The starting design is an 87-residue, largely helical minibinder with no dependable modelled position on its target, a CopG-family ribbon-helix-helix protein from Shewanella (possibly one domain of it).

Target: MMKKAELLKTEHMVQQIWLKNQISKINFSTGKNFLNSEVALRAWDKLDSGLVIREADLEHYISVHLSEQGIKKLVTTLRVHKKRSGKDLLQVEITDASRRRLSQIAKISGKTKKEIIDYLILNADLSEFEPIE

Starting design: SELTPKERLELFFYKNIEEEYRREFEGEYQDEFQDMYNFYLNALDYLEDDDEDESEEELDELVEEVEEMFEEELQNMKEAYQEYLQQ

Structure prediction before any mutation:
């Protein structure tokens, strides 16, 4: 597992996206991730032009505005992302009904959602998906 | 008997998320809850499926960090929502 200081120097685009999300929720759930949420918000507004922020500017923002808790959550996010980036992933939108059914199957079976999806896909009968002529 | 770190995280999220979903935040808070739920559910899925790089101790630490993040963000959202309702 990489040390905190090493992680914070990686994946700056991931960090920028994470910060944008945290700022968007600063009045709902994430305010304590910043030392002073009002100051952090104003500083972010000056920094975020909609373009990629320079790495040094982003690192400076993090060092000045994130609380100890905020830095911990950022580091955790980077650790999860590093595990995710080593996988061949597909992201799709599914209906709320399908999502709830998948959660129910996971609860009943004790399997992860990934295991259930893999099982269903690997065991699908491809002839069922052929066009009817 | 004793739960593995993955089983503990899974039980925690399913139990807490189900209860909060049934409470139904309204409007903008409902959308923000859904975003928070999806973020942590994705994190849980990756932790449950990872099988190689880390010791059991490192996985336990990461699981605990994810649990702490979710619990704190949910509590903050609940508090903000209650203040909003009282205005």
């Amino acid at each position: 597992m990489m040390k905190k200081a090493e992680l914070l120097k990686t994946e700056h685009m991931v960090q920028q996206i994470w910060l944008k999300n945290q700022i968007s929720k600063i009045n709902f759930s994430t305010g304590k991730n910043f030392l002073n949420s009002e100051v952090a918000l104003r500083a972010w507004d000056k920094l975020d032009s909609g373009l990629v922020i320079r790495e040094a500017d982003l690192e400076h923002y993090i060092s000045v505005h994130l609380s100890e808790q905020g830095i911990k959550k950022l580091v955790t996010t980077l650790r999860v992302h590093k595990k995710r980036s080593g996988k061949d992933l597909l992201q799709v939108e599914i209906t709320d009904a399908s999502r709830r059914r998948l959660s129910q199957i996971a609860k009943i079976s004790g399997k992860t959602k990934k295991e259930i999806i893999d099982y269903l896909i690997l065991n699908a009968d491809l002839s069922e998906f052929e066009p009817i002529e | 008997s004793e739960l593995t770190p993955k089983e503990r995280l899974e039980l925690f999220f399913y139990k807490n998320i189900e209860e909060e979903y049934r409470r139904e935040f309204e409007g903008e808070y409902q959308d923000e809850f859904q975003d928070m739920y999806n973020f942590y559910l994705n994190a849980l899925d990756y932790l449950e499926d990872d099988d190689e790089d880390e010791s059991e101790e490192e996985l336990d630490e990461l699981v605990e960090e994810v649990e702490e993040m979710f619990e704190e963000e949910l509590q903050n959202m609940k508090e903000a929502y209650q203040e909003y309702l009282q205005q």

Every structure, gain, loss and neutral effect described here is computed rather than measured. Each step mutates the template, the best binder so far.

## Step 1: L47W

L47W, in helix 2, scores below the starting design and is dropped. Neither version docks reliably, so contacts cannot explain the difference.

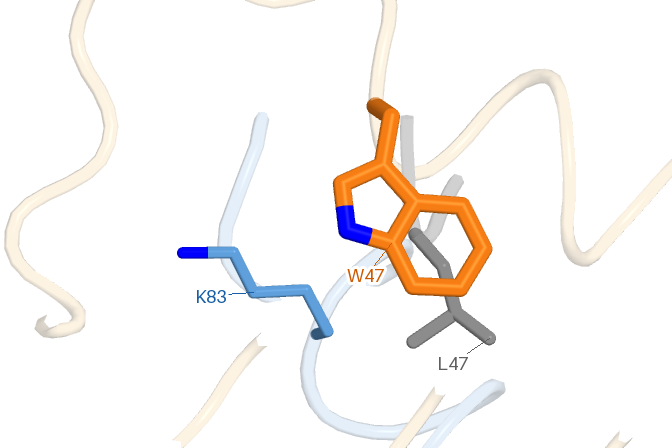
L47W near target K83, with the old side chain gray, the new one orange and target residues blue. Throughout, dashed lines are the polar contacts of just the one model drawn; only those that persist from model to model count as bonds in the text.

## Step 2: F39I and N42L

F39I and N42L bring a large predicted gain and are both kept. The binder now finds a definite position, with helix 2 laying I39 against target T77 and L42 against target V80 and H81. Aliphatic side chains plausibly suit this partly nonpolar patch, though their separate contributions are unknown.

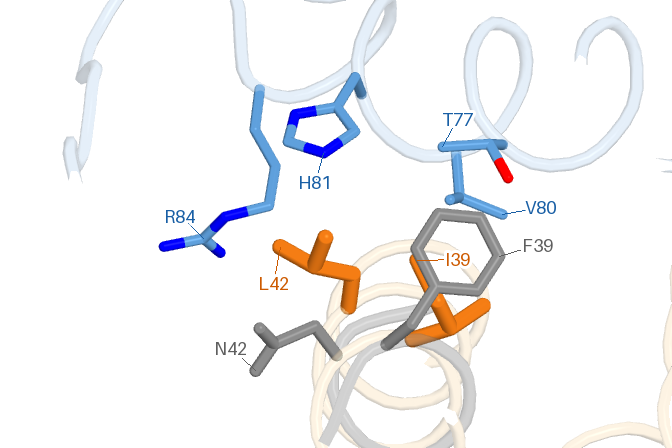
F39I and N42L near target T77, V80 and H81, with the old binder overlaid on the new pose.

## Step 3: E32Q and D35Q

With E32Q and D35Q, the design comes out behind in the prediction, and the template stands. Helix 2 gives up hydrogen bonds to target S29 and N21 and a salt bridge to target K25, while helix 3 also loses contacts. The glutamines still touch the target, but probably cannot replace acids beside a lysine.

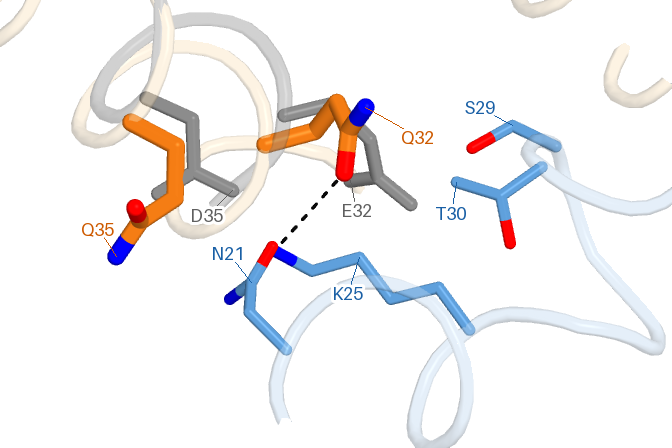
E32Q and D35Q with target N21, K25 and S29.

## Step 4: D45E and E65I

D45E with E65I makes a much poorer predicted binder, which is discarded. In the template, D45 pairs with target R84, while E65 on helix 3 hydrogen-bonds to target T76 and pairs with target R79. The variant no longer docks reliably. Isoleucine can make neither polar interaction, which makes it the likelier cause.

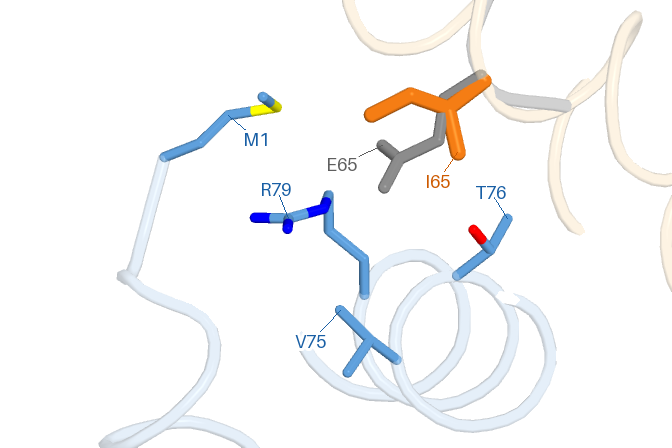
E65I overlaid on the earlier pose, near target T76 and R79.

## Step 5: D45N

D45N scores about level with the template and is not adopted. The salt bridge to target R84 disappears and N45 finds no lasting partner, so that ion pair seems dispensable.

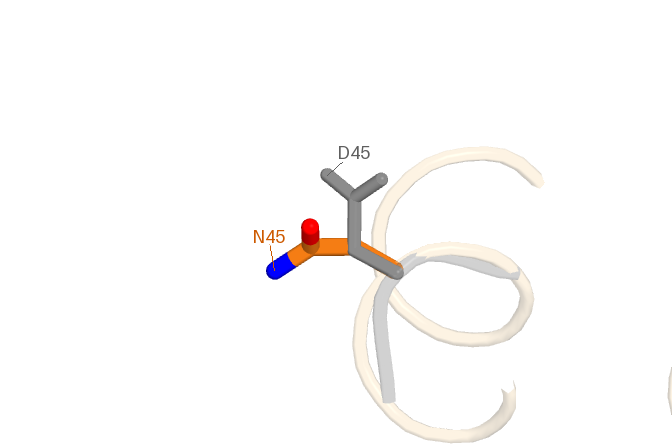
D45N with the old binder overlaid on the new pose and no target residue close enough to draw.

## Step 6: A43Q and E61R

A43Q and E61R cause a large predicted loss and are set aside. Binder A43 only grazes target V80, as E61 does target M1, yet the docking becomes uncertain. Glutamine may crowd the valine, or arginine may be repelled by this basic face.

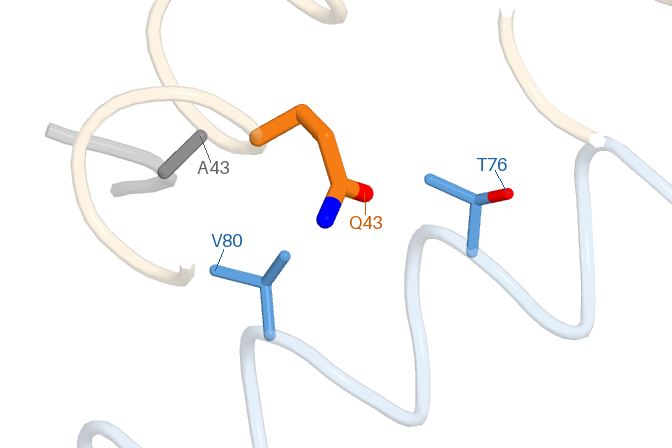
A43Q beside target T76 and V80.

## Step 7: Y29L, D45E and E65D

Y29L, D45E and E65D together score above the template and replace it. Loop residue 29 shifts from target S29 to F28, a natural partner for leucine. D65 trades the contact with target T76 for salt bridges to both K72 and R79. E45 now rests against target K83, which also pairs with binder D49. These contacts apparently outweigh lost hydrogen bonds to target S29 and M1, but no single mutation can be credited.

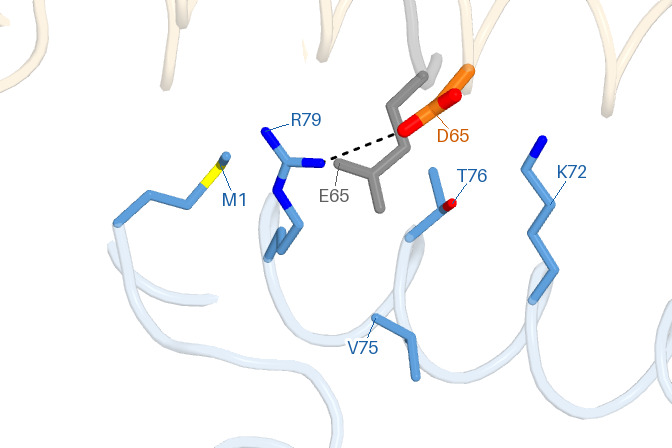
E65D among target K72, T76 and R79.

## Step 8: D31V and E68N

D31V with E68N leaves the prediction essentially unchanged, so the template stays. Binder D31 loses a glancing contact with target K25, and E68 its salt bridge to target K72. A new pairing of binder E54 with target R79 may compensate.

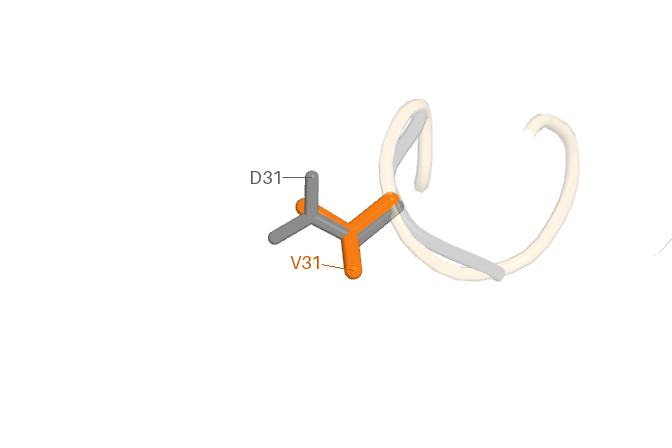
D31V with the old binder overlaid on the new pose and no target residue in drawing range.

## Step 9: L62K

L62K comes out far behind in the prediction and is rejected. The leucine on helix 3 lies against target R79 and V80, whereas the lysine variant has no reliable placement. Putting a positive charge between an arginine and a valine probably costs both nonpolar packing and electrostatic fit.

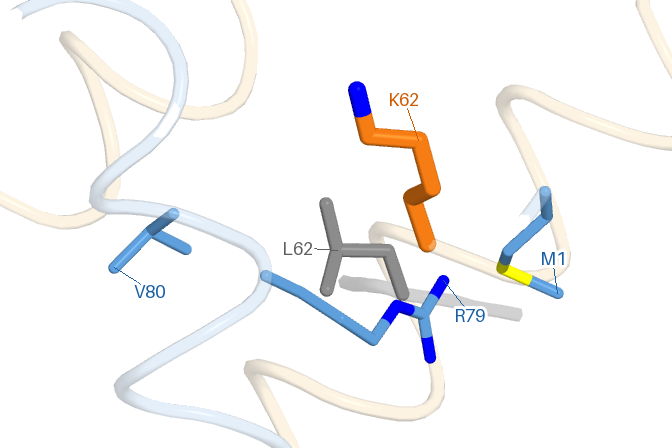
L62K overlaid on the earlier pose, beside target R79 and V80.

## Step 10: M69H and E73W

M69H and E73W score far below the template, and neither is kept. Binder M69 nestles against target K73 and T76, with E73 also touching that lysine. The variant loses its defined position, perhaps because rigid rings fit poorly where flexible chains lay.

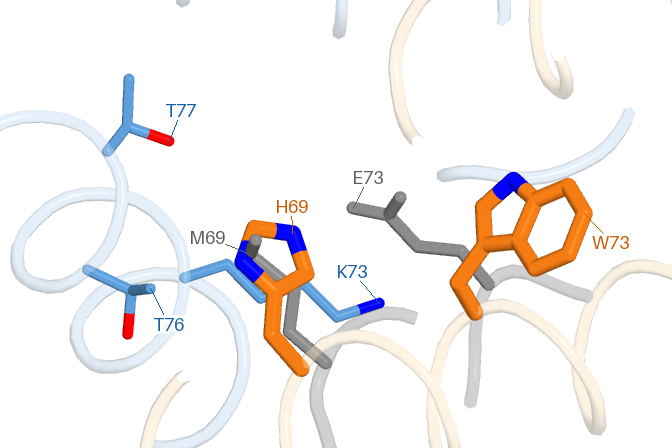
M69H and E73W facing target K73, T76 and T77.

## Step 11: D65E and E72K

D65E with E72K is a much poorer predicted binder and goes no further. E65 regains its hydrogen bond to target T76 and holds R79, but lets go of target K72. The new binder lysine loses the glutamate's hydrogen bond to target Q69 and brings positive charge near target K73. Since earlier templates tolerate E65, the lysine is the stronger suspect.

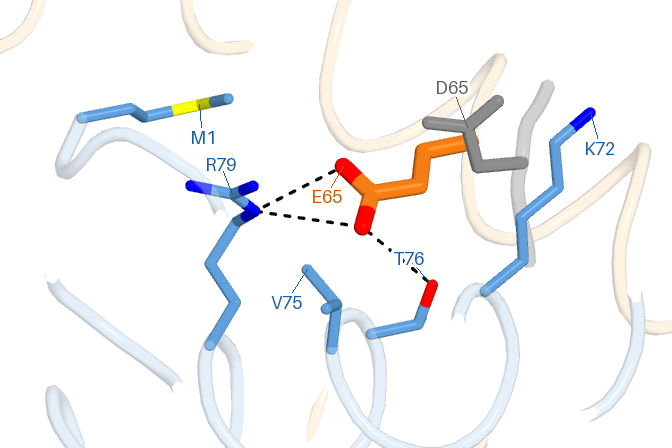
D65E among target K72, T76 and R79.

## Step 12: E72S

E72S yields a predicted gain and enters the template. Binder residue 72 exchanges its contact with target Q69 for a hydrogen bond to target K73. Elsewhere, binder E54 pairs with target R79 and E61 meets target M1. A small polar group seems to fit here better than a long charged one.

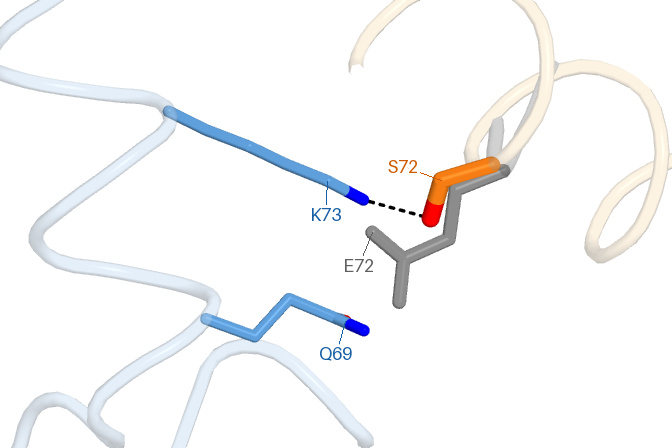
E72S beside target Q69 and K73.

## Step 13: D49E, L62E, M69Y and A80Y

D49E, L62E, M69Y and A80Y produce a large predicted loss and are abandoned. No clear docking survives. Binder D49 only brushes target R84, but the others sit snugly: L62 on target R79, M69 on K73 and T76, and A80 on F28 and S29. Added charge or bulk could spoil any of these fits.

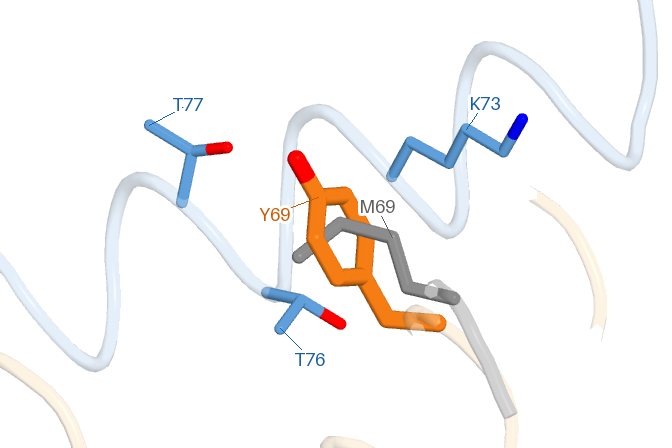
M69Y facing target K73, T76 and T77.

## Step 14: E32D, D49E, E73N and N76D

With E32D, D49E, E73N and N76D, the design comes out ahead in the prediction and becomes the template. D32 adds a salt bridge to target K25 and a hydrogen bond to S29. N73 hydrogen-bonds to target K73, while D76 turns faint contacts into a salt bridge with that lysine and a hydrogen bond to target Q69. Loop residue E49 merely skims target K83, and binder E54 releases target R79. The richer polar network probably explains the joint gain.

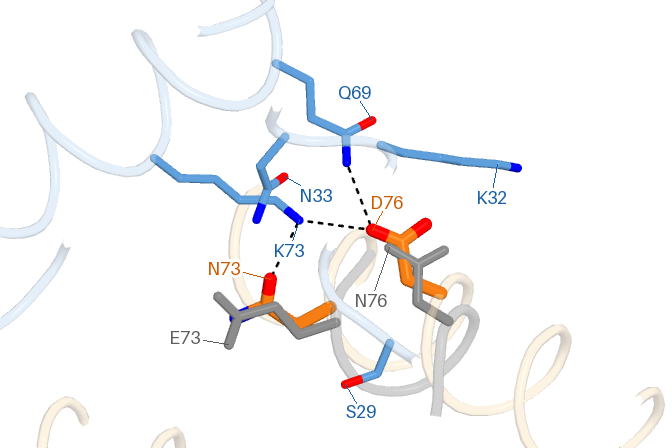
N76D and E73N near target S29, K32, Q69 and K73.

## Step 15: L29V, E61D and N73Y

L29V, E61D and N73Y score far below the template, which is retained. V29 still touches target F28, and D61 remains at the fringe of target M1 and R79. Y73 hydrogen-bonds to target W18 instead of K73, while binder D32 and V66 lose packing against target K25 and T76. The ring may dislodge the binder, but these modest changes do not fully explain so large a drop.

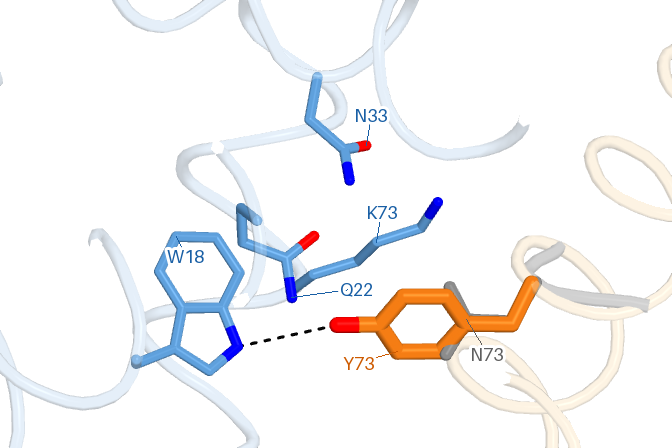
N73Y near target W18 and K73, with the old binder overlaid on the new pose.

## Step 16: E61D, D65L, E68D and D76T

E61D, D65L, E68D and D76T give a much poorer predicted binder with uncertain docking, and are not kept. Threonine cannot reproduce D76's salt bridge to target K73, leucine removes an acid near target K72 and R79, and the shorter D68 may not reach K72. Weaker charge complementarity is a plausible shared cause.

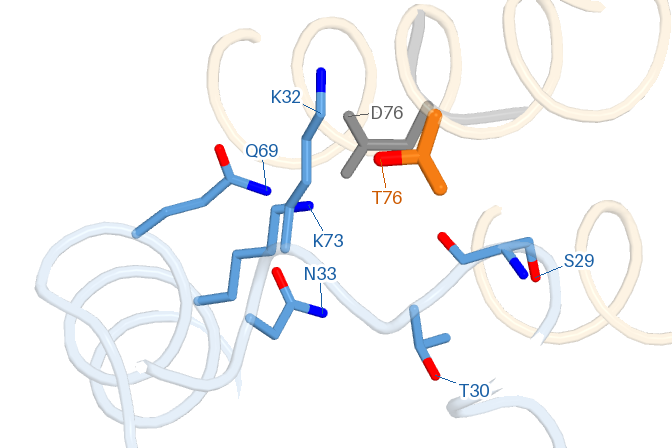
D76T overlaid on the earlier pose, near target K32, Q69 and K73.

## The resulting design

The best design is that of step 14, a far better predicted binder than the start, with a confidently modelled interface. It carries Y29L, E32D, F39I, N42L, D45E, D49E, E65D, E72S, E73N and N76D.

Final design: SELTPKERLELFFYKNIEEEYRREFEGELQDDFQDMYNIYLLALEYLEEDDEDESEEELDELVEDVEEMFESNLQDMKEAYQEYLQQ

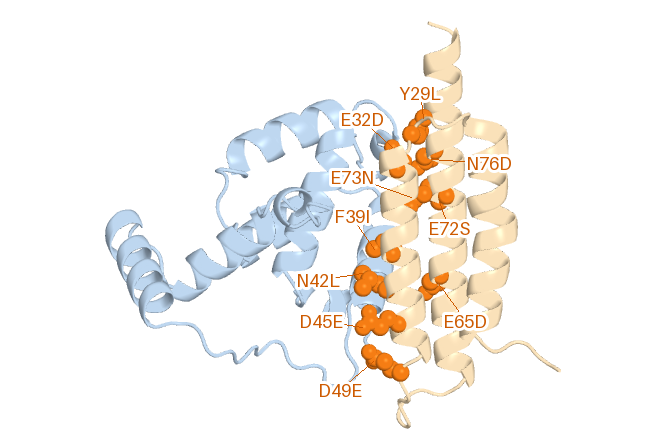
The final complex, with the target pale blue, the binder pale orange and the mutated side chains as orange spheres.

The predictions favor a nonpolar center bordered by acids and small polar groups. Binder L42, A43 and Y46 cover target V80, while L62, V66 and M69 lie along target R79, T76 and K73. Binder L29 and A80 meet target F28.

Around these, the predictions favor aspartates at binder positions 32 and 35 for target K25, and S72, N73 and D76 for target K73. An acid at binder position 65 appears useful, and binder E79 pairs with target K32. The salt bridges from binder positions 45 and 68 seem less important.

The clearest thing to avoid is a charge at binder position 62, especially a positive one. On weaker evidence from combined mutations, the predictions also disfavor basic residues at 61 and 72, nonpolar ones at 65, larger side chains at 43 and 80, and aromatic rings at 69 and 73.